A nanobody against an avidin family protein

This site posed the problem of meeting different kinds of chemistry with one small binding surface. Its loops placed exposed aspartates beside small alanines and glycines, while the neighbouring strands offered hydrophobic side chains bordered by charged ones. A binder had to cover the nonpolar surface without leaving buried polar groups unpaired.

The target was an avidin family protein from Alphaproteobacteria, possibly a single domain of it: MILKRFACSLSLLALPFGAGAQSLAPQTTWVNDHAKLVIQSVDGGGQLAGTYTNYDAGFGCAGRPFPVTGWIDGDLISFTVHRTDPANCTIIQAWTGFVRDGQLLVEYLAAATEGGRSGPIKGTDRYRQQ

The starting nanobody was: QVQLVESGGGLVQAGGSLRLSCAASGFTISGYNAHWYRQAPGKEREWVAAIQNDGSSTHYADSVKGRFTISRDNAKNTVYLQMNSLKPEDTAVYYCNVRKSFFDLFKDSYWGQGTQVTVSS

Structure prediction before any mutation:
Amino acid sequence: MILKRFACSLSLLALPFGAGAQSLAPQTTWVNDHAKLVIQSVDGGGQLAGTYTNYDAGFGCAGRPFPVTGWIDGDLISFTVHRTDPANCTIIQAWTGFVRDGQLLVEYLAAATEGGRSGPIKGTDRYRQQ
Amino acid sequence: QVQLVESGGGLVQAGGSLRLSCAASGFTISGYNAHWYRQAPGKEREWVAAIQNDGSSTHYADSVKGRFTISRDNAKNTVYLQMNSLKPEDTAVYYCNVRKSFFDLFKDSYWGQGTQVTVSS
Repeated sequence: MILKRFACSLSLLALPFGAGAQSLAPQTTWVNDHAKLVIQSVDGGGQLAGTYTNYDAGFGCAGRPFPVTGWIDGDLISFTVHRTDPANCTIIQAWTGFVRDGQLLVEYLAAATEGGRSGPIKGTDRYRQQ
Repeated sequence: QVQLVESGGGLVQAGGSLRLSCAASGFTISGYNAHWYRQAPGKEREWVAAIQNDGSSTHYADSVKGRFTISRDNAKNTVYLQMNSLKPEDTAVYYCNVRKSFFDLFKDSYWGQGTQVTVSS
């Protein structure tokens, strides 16, 4: 057993093999069939920094990482991304949700402009740790 | 009966070429953006390429840029991946995926079953 100064408690060392910790920790990557969220850091107030990449061809920004702004508090998360390329995409999207059973479950609202259409869009996303 | 079926995979020497096809049946692919993904043994699936529903834009992962070309023929209801200058690290099962526009009410997403590509040294 590592003492209390391993702030990474025994719980991280006792993680089920193959299932991972499934926690919103710095230097973790969360993926689904169309997107990747990288959490690079979380400061003392819970403010996160990282990147979000969407691979959907629909907006012309596919495969390009954008900065994330948001907060993490334990298993809770909310984050916002401004994806923009003046000729190809303009979307502001915010997610709010939590980790349960090793999956990041979020609902989102987005405001987007594509081909002269503008409007609010809502949906859900599910991510697993990479 | 909605299906995507990939074909054209196989064994090829490093430096060689392959052309993958993804044929849709049971629906019209022209309303969908299309994507190729790949998954090597023991690794997570990774995105490879994307093409807009009308073919007007294409996008590539850095690892394949300049070597792979995604294209589509909507009249044939098919998406293609031309893979040139193949390397052993391109060895994977390749999956085709199609998704509707972000604004569509039903965000349909369909996946093929995959085709194996093996690149030998």

All structures and effects on binding described here were computed, not measured. Residues are numbered sequentially along each chain, without an antibody numbering scheme. In each round, a script made replacements in the parent, meaning the best design so far, and the variant was compared with that parent.

Round 1. Asn33Arg + Arg99Tyr altered CDR1 and CDR3, two of the binder's three variable loops. Asn33 had hydrogen-bonded to target Asp56 and rested on Ala57, while Arg99 had formed a salt bridge with the same aspartate and lain against His34. The predicted effect was strongly negative, and the starting design remained the parent. The variant could not be placed reliably on the target. Both replacements probably disturbed the pairing around Asp56, but their contributions could not be separated.

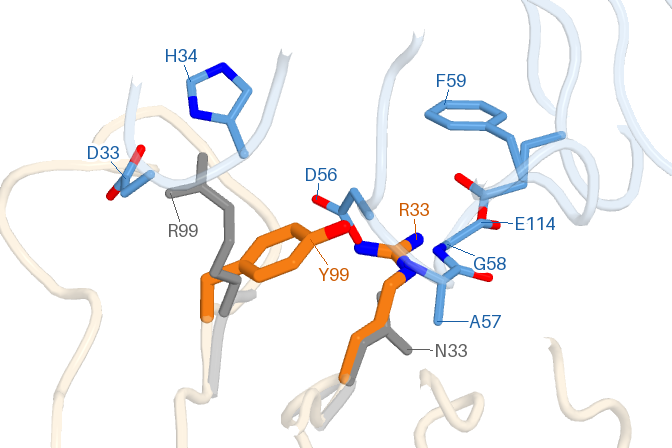
Asn33Arg + Arg99Tyr overlaid on the parent's pose near target Asp33, His34, Asp56 and Ala57, with old side chains gray, new ones orange and target residues blue. Dashes in these pictures mark polar contacts in a single prediction; a bond that most other predictions lack is treated as absent in the text.

Round 2. Gln52Leu + Arg99Ser paired Arg99 with a CDR2 glutamine that only grazed target Ala57 and Gly58. By the model, this variant was far less likely to bind, and it was dropped. No dependable pose emerged. Serine lacks the reach and charge for a salt bridge, a plausible cost, although the leucine may also have contributed.

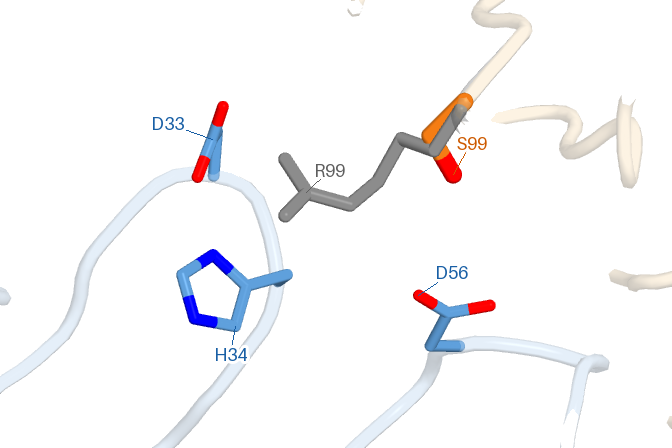
Arg99Ser overlaid on the parent's pose beside target Asp33, His34 and Asp56.

Round 3. Ile51Trp enlarged a CDR2 residue that had made only glancing contact with target Ala57. The replacement was predicted to be severely damaging and was discarded. The binding geometry became uncertain, which so slight a contact did not explain. This position usually points into a nanobody's core, so tryptophan may have distorted the loop from within.

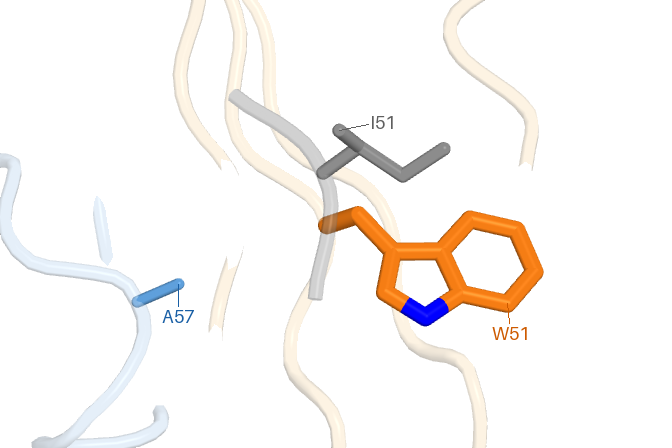
Ile51Trp beside target Ala57.

Round 4. His59Glu + Phe103Lys introduced charges into CDR2 and CDR3. His59 had lain against target Gly60 and Ala62, and Phe103 had nestled among target Phe59, Ala112, Glu114, Arg117 and Ile121. The result was a much poorer predicted binder, so the parent stood. The model found no convincing complex. Burying charge against largely nonpolar surface is costly, and either replacement could have incurred that penalty.

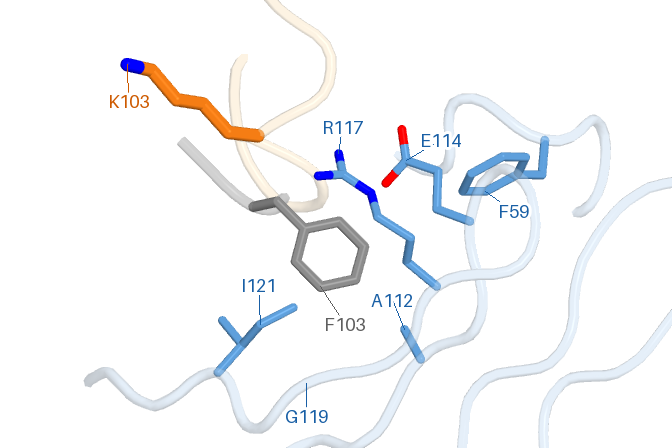
Phe103Lys among target Phe59, Ala112, Glu114, Arg117 and Ile121.

Round 5. Phe103Trp put a larger ring into the same CDR3 position, between target Phe59, Ile121 and their neighbours. The predicted effect was positive, and this variant became the parent. Tryptophan kept the earlier packing, extended it to target Ser118 and Gly119, and hydrogen-bonded to Glu114. Its indole probably suited this patch by combining a broad nonpolar face with an NH group able to donate to the acidic rim.

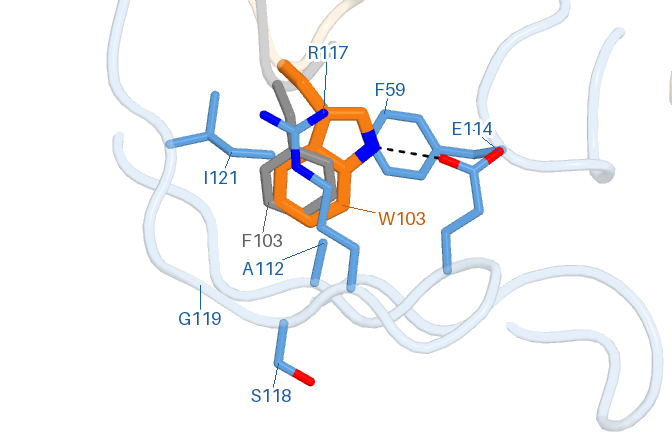
Phe103Trp with target Phe59, Glu114, Ser118, Gly119 and Ile121.

Round 6. Arg99Lys + Phe102Tyr made conservative changes in CDR3. In the new parent, Arg99 touched target His34 and hydrogen-bonded to the backbone of target Asp33, while Phe102 sat against target Phe59, Tyr108, Ala110 and Ile121. The model made the variant less likely to bind, and it was not kept. Lysine retained the His34 contact but lost the hydrogen bond. Tyrosine bonded to target Asn54 and stayed on Phe59 and Ile121, but left Tyr108 and Ala110. Either loss could have mattered.

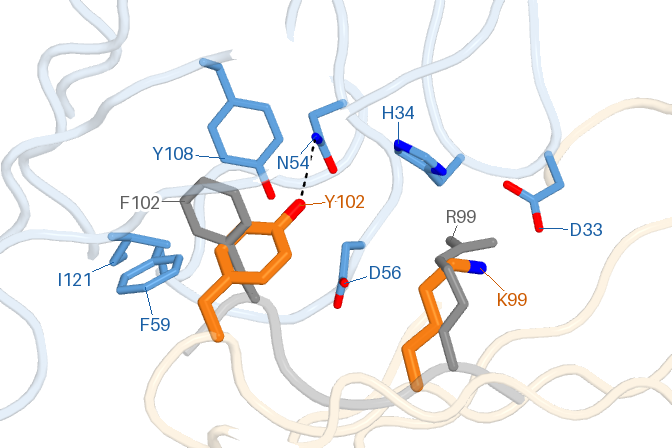
Arg99Lys + Phe102Tyr near target Asp33, His34, Asn54, Phe59, Tyr108 and Ile121.

Round 7. Asn33Ile changed only the CDR1 residue that bonded to target Asp56 and touched Ala57. The predicted effect was strongly negative, leaving the parent in place. No reliable pose was obtained. Isoleucine is similar in size to asparagine but cannot hydrogen-bond through its side chain, so it probably left the aspartate facing hydrocarbon instead of a donor.

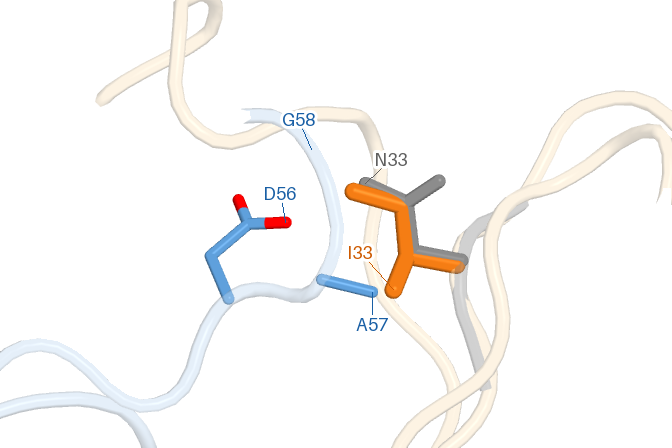
Asn33Ile overlaid on the parent's pose beside target Asp56, Ala57 and Gly58.

Round 8. Arg99Pro + Ser109Pro placed prolines toward both ends of CDR3. Arg99 had engaged target Asp33 and His34, whereas Ser109 had merely brushed that aspartate. The pair was predicted to be highly damaging and was rejected. The model could not settle on a complex. Besides removing the arginine's contacts, the prolines restricted the backbone and may have reshaped the whole loop.

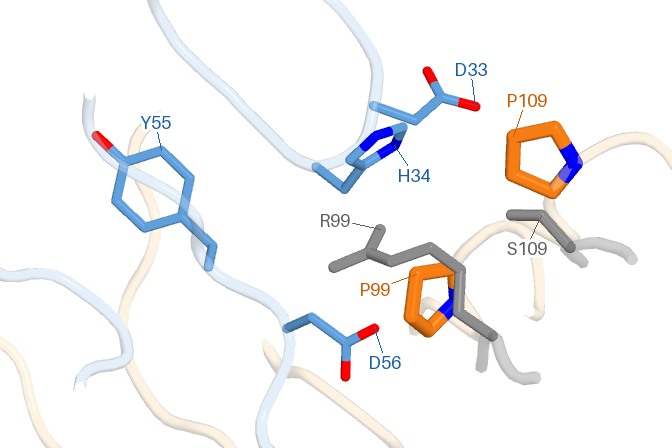
Arg99Pro + Ser109Pro overlaid on the parent's pose near target Asp33, His34, Tyr55 and Asp56.

Round 9. Asn53Asp + Phe102Tyr combined a CDR2 position lacking any consistent target contact with the CDR3 ring that lay on target Phe59, Tyr108, Ala110 and Ile121. This was a better predicted binder, and both replacements passed into the parent. Tyr102 now packed against target Phe59, Ile91 and Ile121 and hydrogen-bonded to Gln93, while Asp53 remained unengaged. The new bond may have helped, though an indirect effect of the aspartate could not be excluded. In hindsight, lysine became the likelier liability in round 6.

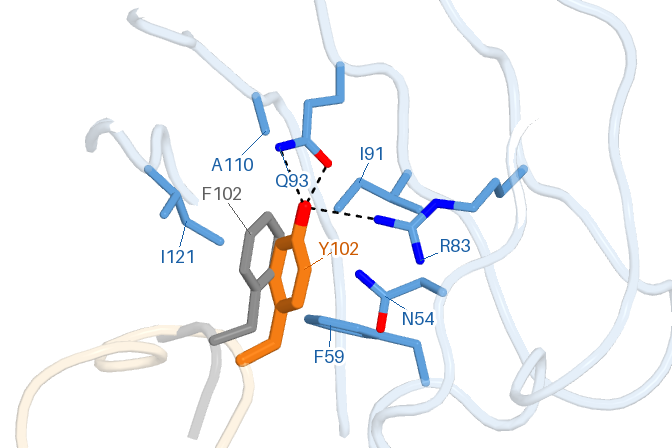
Phe102Tyr with target Phe59, Ile91, Gln93 and Ile121.

Round 10. His35Met + Trp103Tyr altered CDR1 and CDR3. His35 had rested on target Asp56 and bonded to the backbone of Ala57, while Trp103 had covered the patch around target Phe59, Glu114 and Ile121. The variant was much less likely to bind, according to the model, and was set aside. Methionine only skimmed target Tyr55, Asp56 and Ala57, and tyrosine held only Arg117, through packing and a backbone hydrogen bond. Binder Asn33 gained packing on Asp56, apparently too little to offset the weakening of both regions.

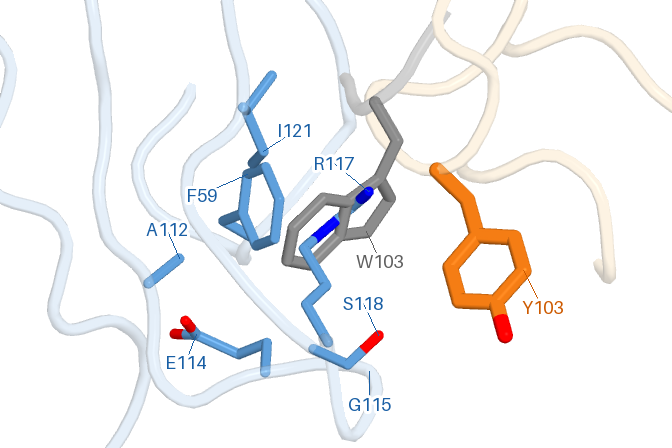
Trp103Tyr near target Phe59, Ala112, Glu114, Arg117 and Ile121.

Round 11. Arg99Tyr + Trp103Gln replaced the CDR3 arginine, which in this parent touched target His34 and paired with Asp56, and the tryptophan bonded to target Glu114. The predicted effect was strongly negative, and neither was retained. Tyrosine touched His34 and Asp56 without a salt bridge, and glutamine found no lasting partner. The pose shifted, separating binder Tyr102 from target Ile91 and breaking both the bond from binder His35 to target Ala57 and the salt bridge from framework Glu44 to target Arg128. The replaced residues had probably helped hold the whole binder in register.

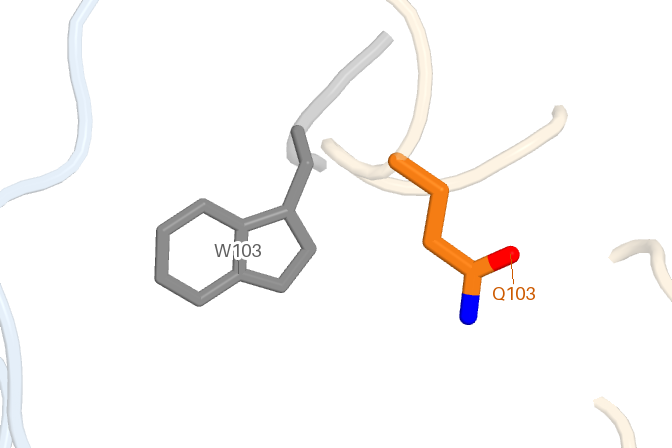
Trp103Gln, with the parent overlaid on the variant's pose.

Round 12. Gln52Lys + Tyr102Met changed the CDR2 glutamine, by now hydrogen-bonded to target Glu114, and the CDR3 tyrosine, which bonded to target Gln93 and touched Phe59, Ile91 and Ile121. The combination was predicted to be advantageous and became the parent. Lysine formed a salt bridge with Glu114. Methionine gave up the Gln93 bond but kept the packing and added target Tyr108, while binder Asn33 gained packing on target Asp56. Charge pairing and a flexible hydrophobic fit were both plausible causes, and neither was tested alone.

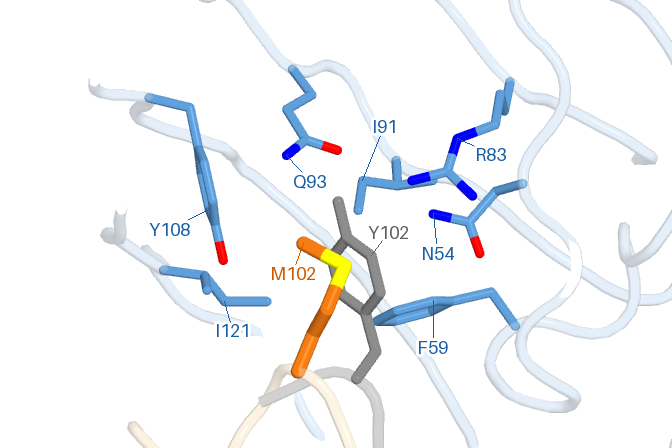
Tyr102Met among target Phe59, Ile91, Gln93, Tyr108 and Ile121.

Round 13. Lys52Ile + Trp103Phe replaced the CDR2 and CDR3 side chains that met target Glu114 through a salt bridge and a hydrogen bond, respectively. A far poorer predicted binder resulted, and the parent was kept. Isoleucine packed on target Phe59, while phenylalanine stayed near Ala112, Arg117 and Ile121 but lost Phe59 and Ser118. Binder Met102 left target Tyr108, and binder Asn33 lost its packing on target Asp56. Although binder Ser101 picked up a hydrogen bond to Glu114, it was probably a weak substitute for the former partners.

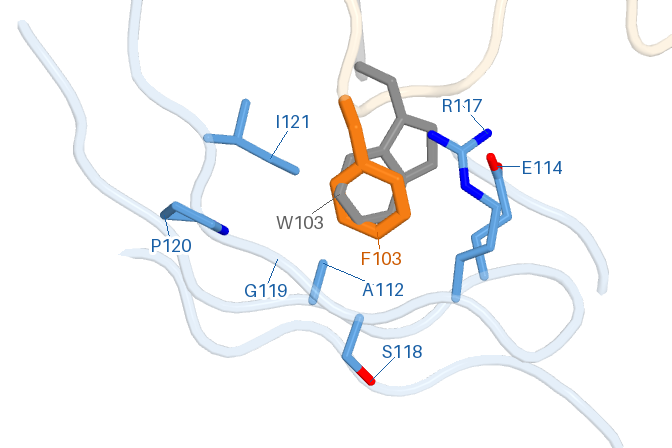
Trp103Phe beside target Ala112, Glu114, Arg117, Gly119 and Ile121.

Round 14. Ala50Leu enlarged a small CDR2 residue that sat directly against target Ala57. The model predicted severe damage to binding, so alanine stayed. Despite its size, leucine made only faint contact with target Ala57 and Gly58. Binder His35 and Arg99 gained contacts with target Asp56, but binder Asn33 lost its hold on both Asp56 and Ala57. The extra bulk probably kept this target loop from seating closely.

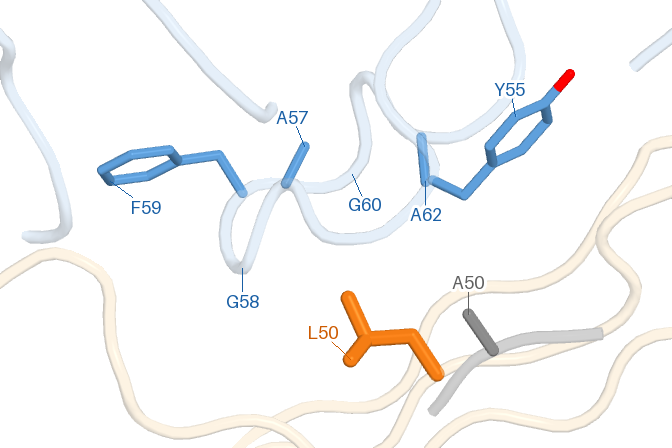
Ala50Leu beside target Tyr55, Ala57, Gly58 and Phe59.

Round 15. Leu105Pro changed a CDR3 residue with no persistent target contact. The replacement was predicted to be tolerated, with essentially no change, and the parent was retained. Proline was equally unengaged, suggesting that this part of the loop contributed little to recognition and could accept a stiffer backbone.

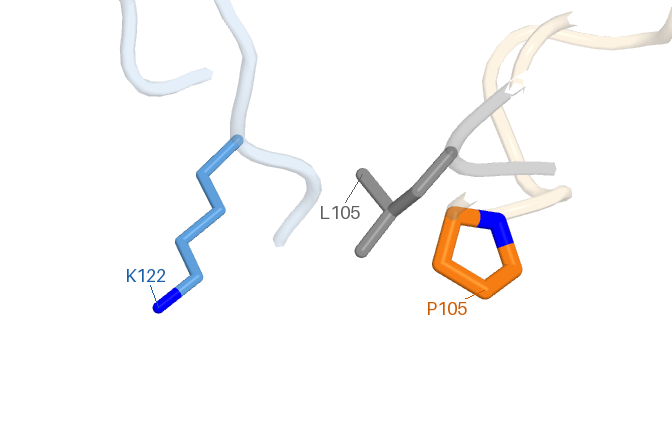
Leu105Pro near target Lys122.

The best design was the one from round 12, a far better predicted binder than the start, with a confidently modelled interface. It carried Gln52Lys + Asn53Asp + Phe102Met + Phe103Trp.

Its sequence was: QVQLVESGGGLVQAGGSLRLSCAASGFTISGYNAHWYRQAPGKEREWVAAIKDDGSSTHYADSVKGRFTISRDNAKNTVYLQMNSLKPEDTAVYYCNVRKSMWDLFKDSYWGQGTQVTVSS

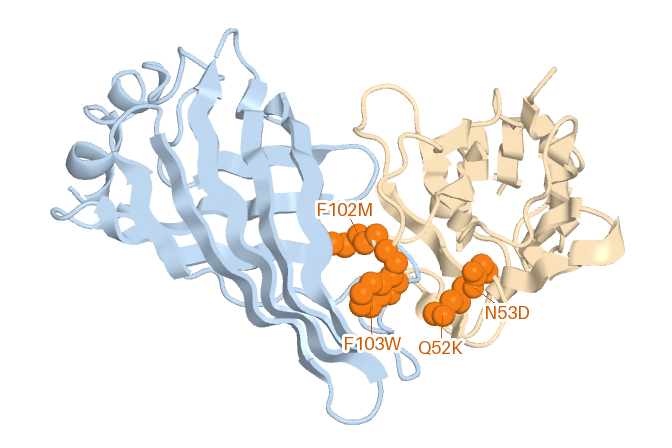
The final complex, with the target pale blue, the binder pale orange and side chains that differ from the start as orange spheres.

Against this target, the predictions favored a hydrophobic CDR3 anchor flanked by well-matched polar groups. Tryptophan suited binder position 103, covering target Phe59, Ala112 and Ile121 while bonding to Glu114. Position 102 accepted phenylalanine, tyrosine or methionine against target Phe59 and Ile121, and the best design paired methionine there with Lys52, a positive partner for Glu114.

At the target's Asp56 and Ala57, the predictions favored hydrogen-bonding side chains at binder positions 33 and 35 and a small one at 50. Arginine at 99 served the acidic surface around target Asp33, His34 and Asp56; every variant lacking it fared worse, though each also carried another replacement. Framework residues, never varied, completed the modelled interface: Tyr37 and Trp111 met target Asp33, Trp47 lay along target Tyr55, Ala62 and Gly63, and Glu44 paired with target Arg128. The predictions argued against added bulk at binder positions 50 and 51, a smaller side chain at 103, and nonpolar residues in place of those that paired with the target's acids.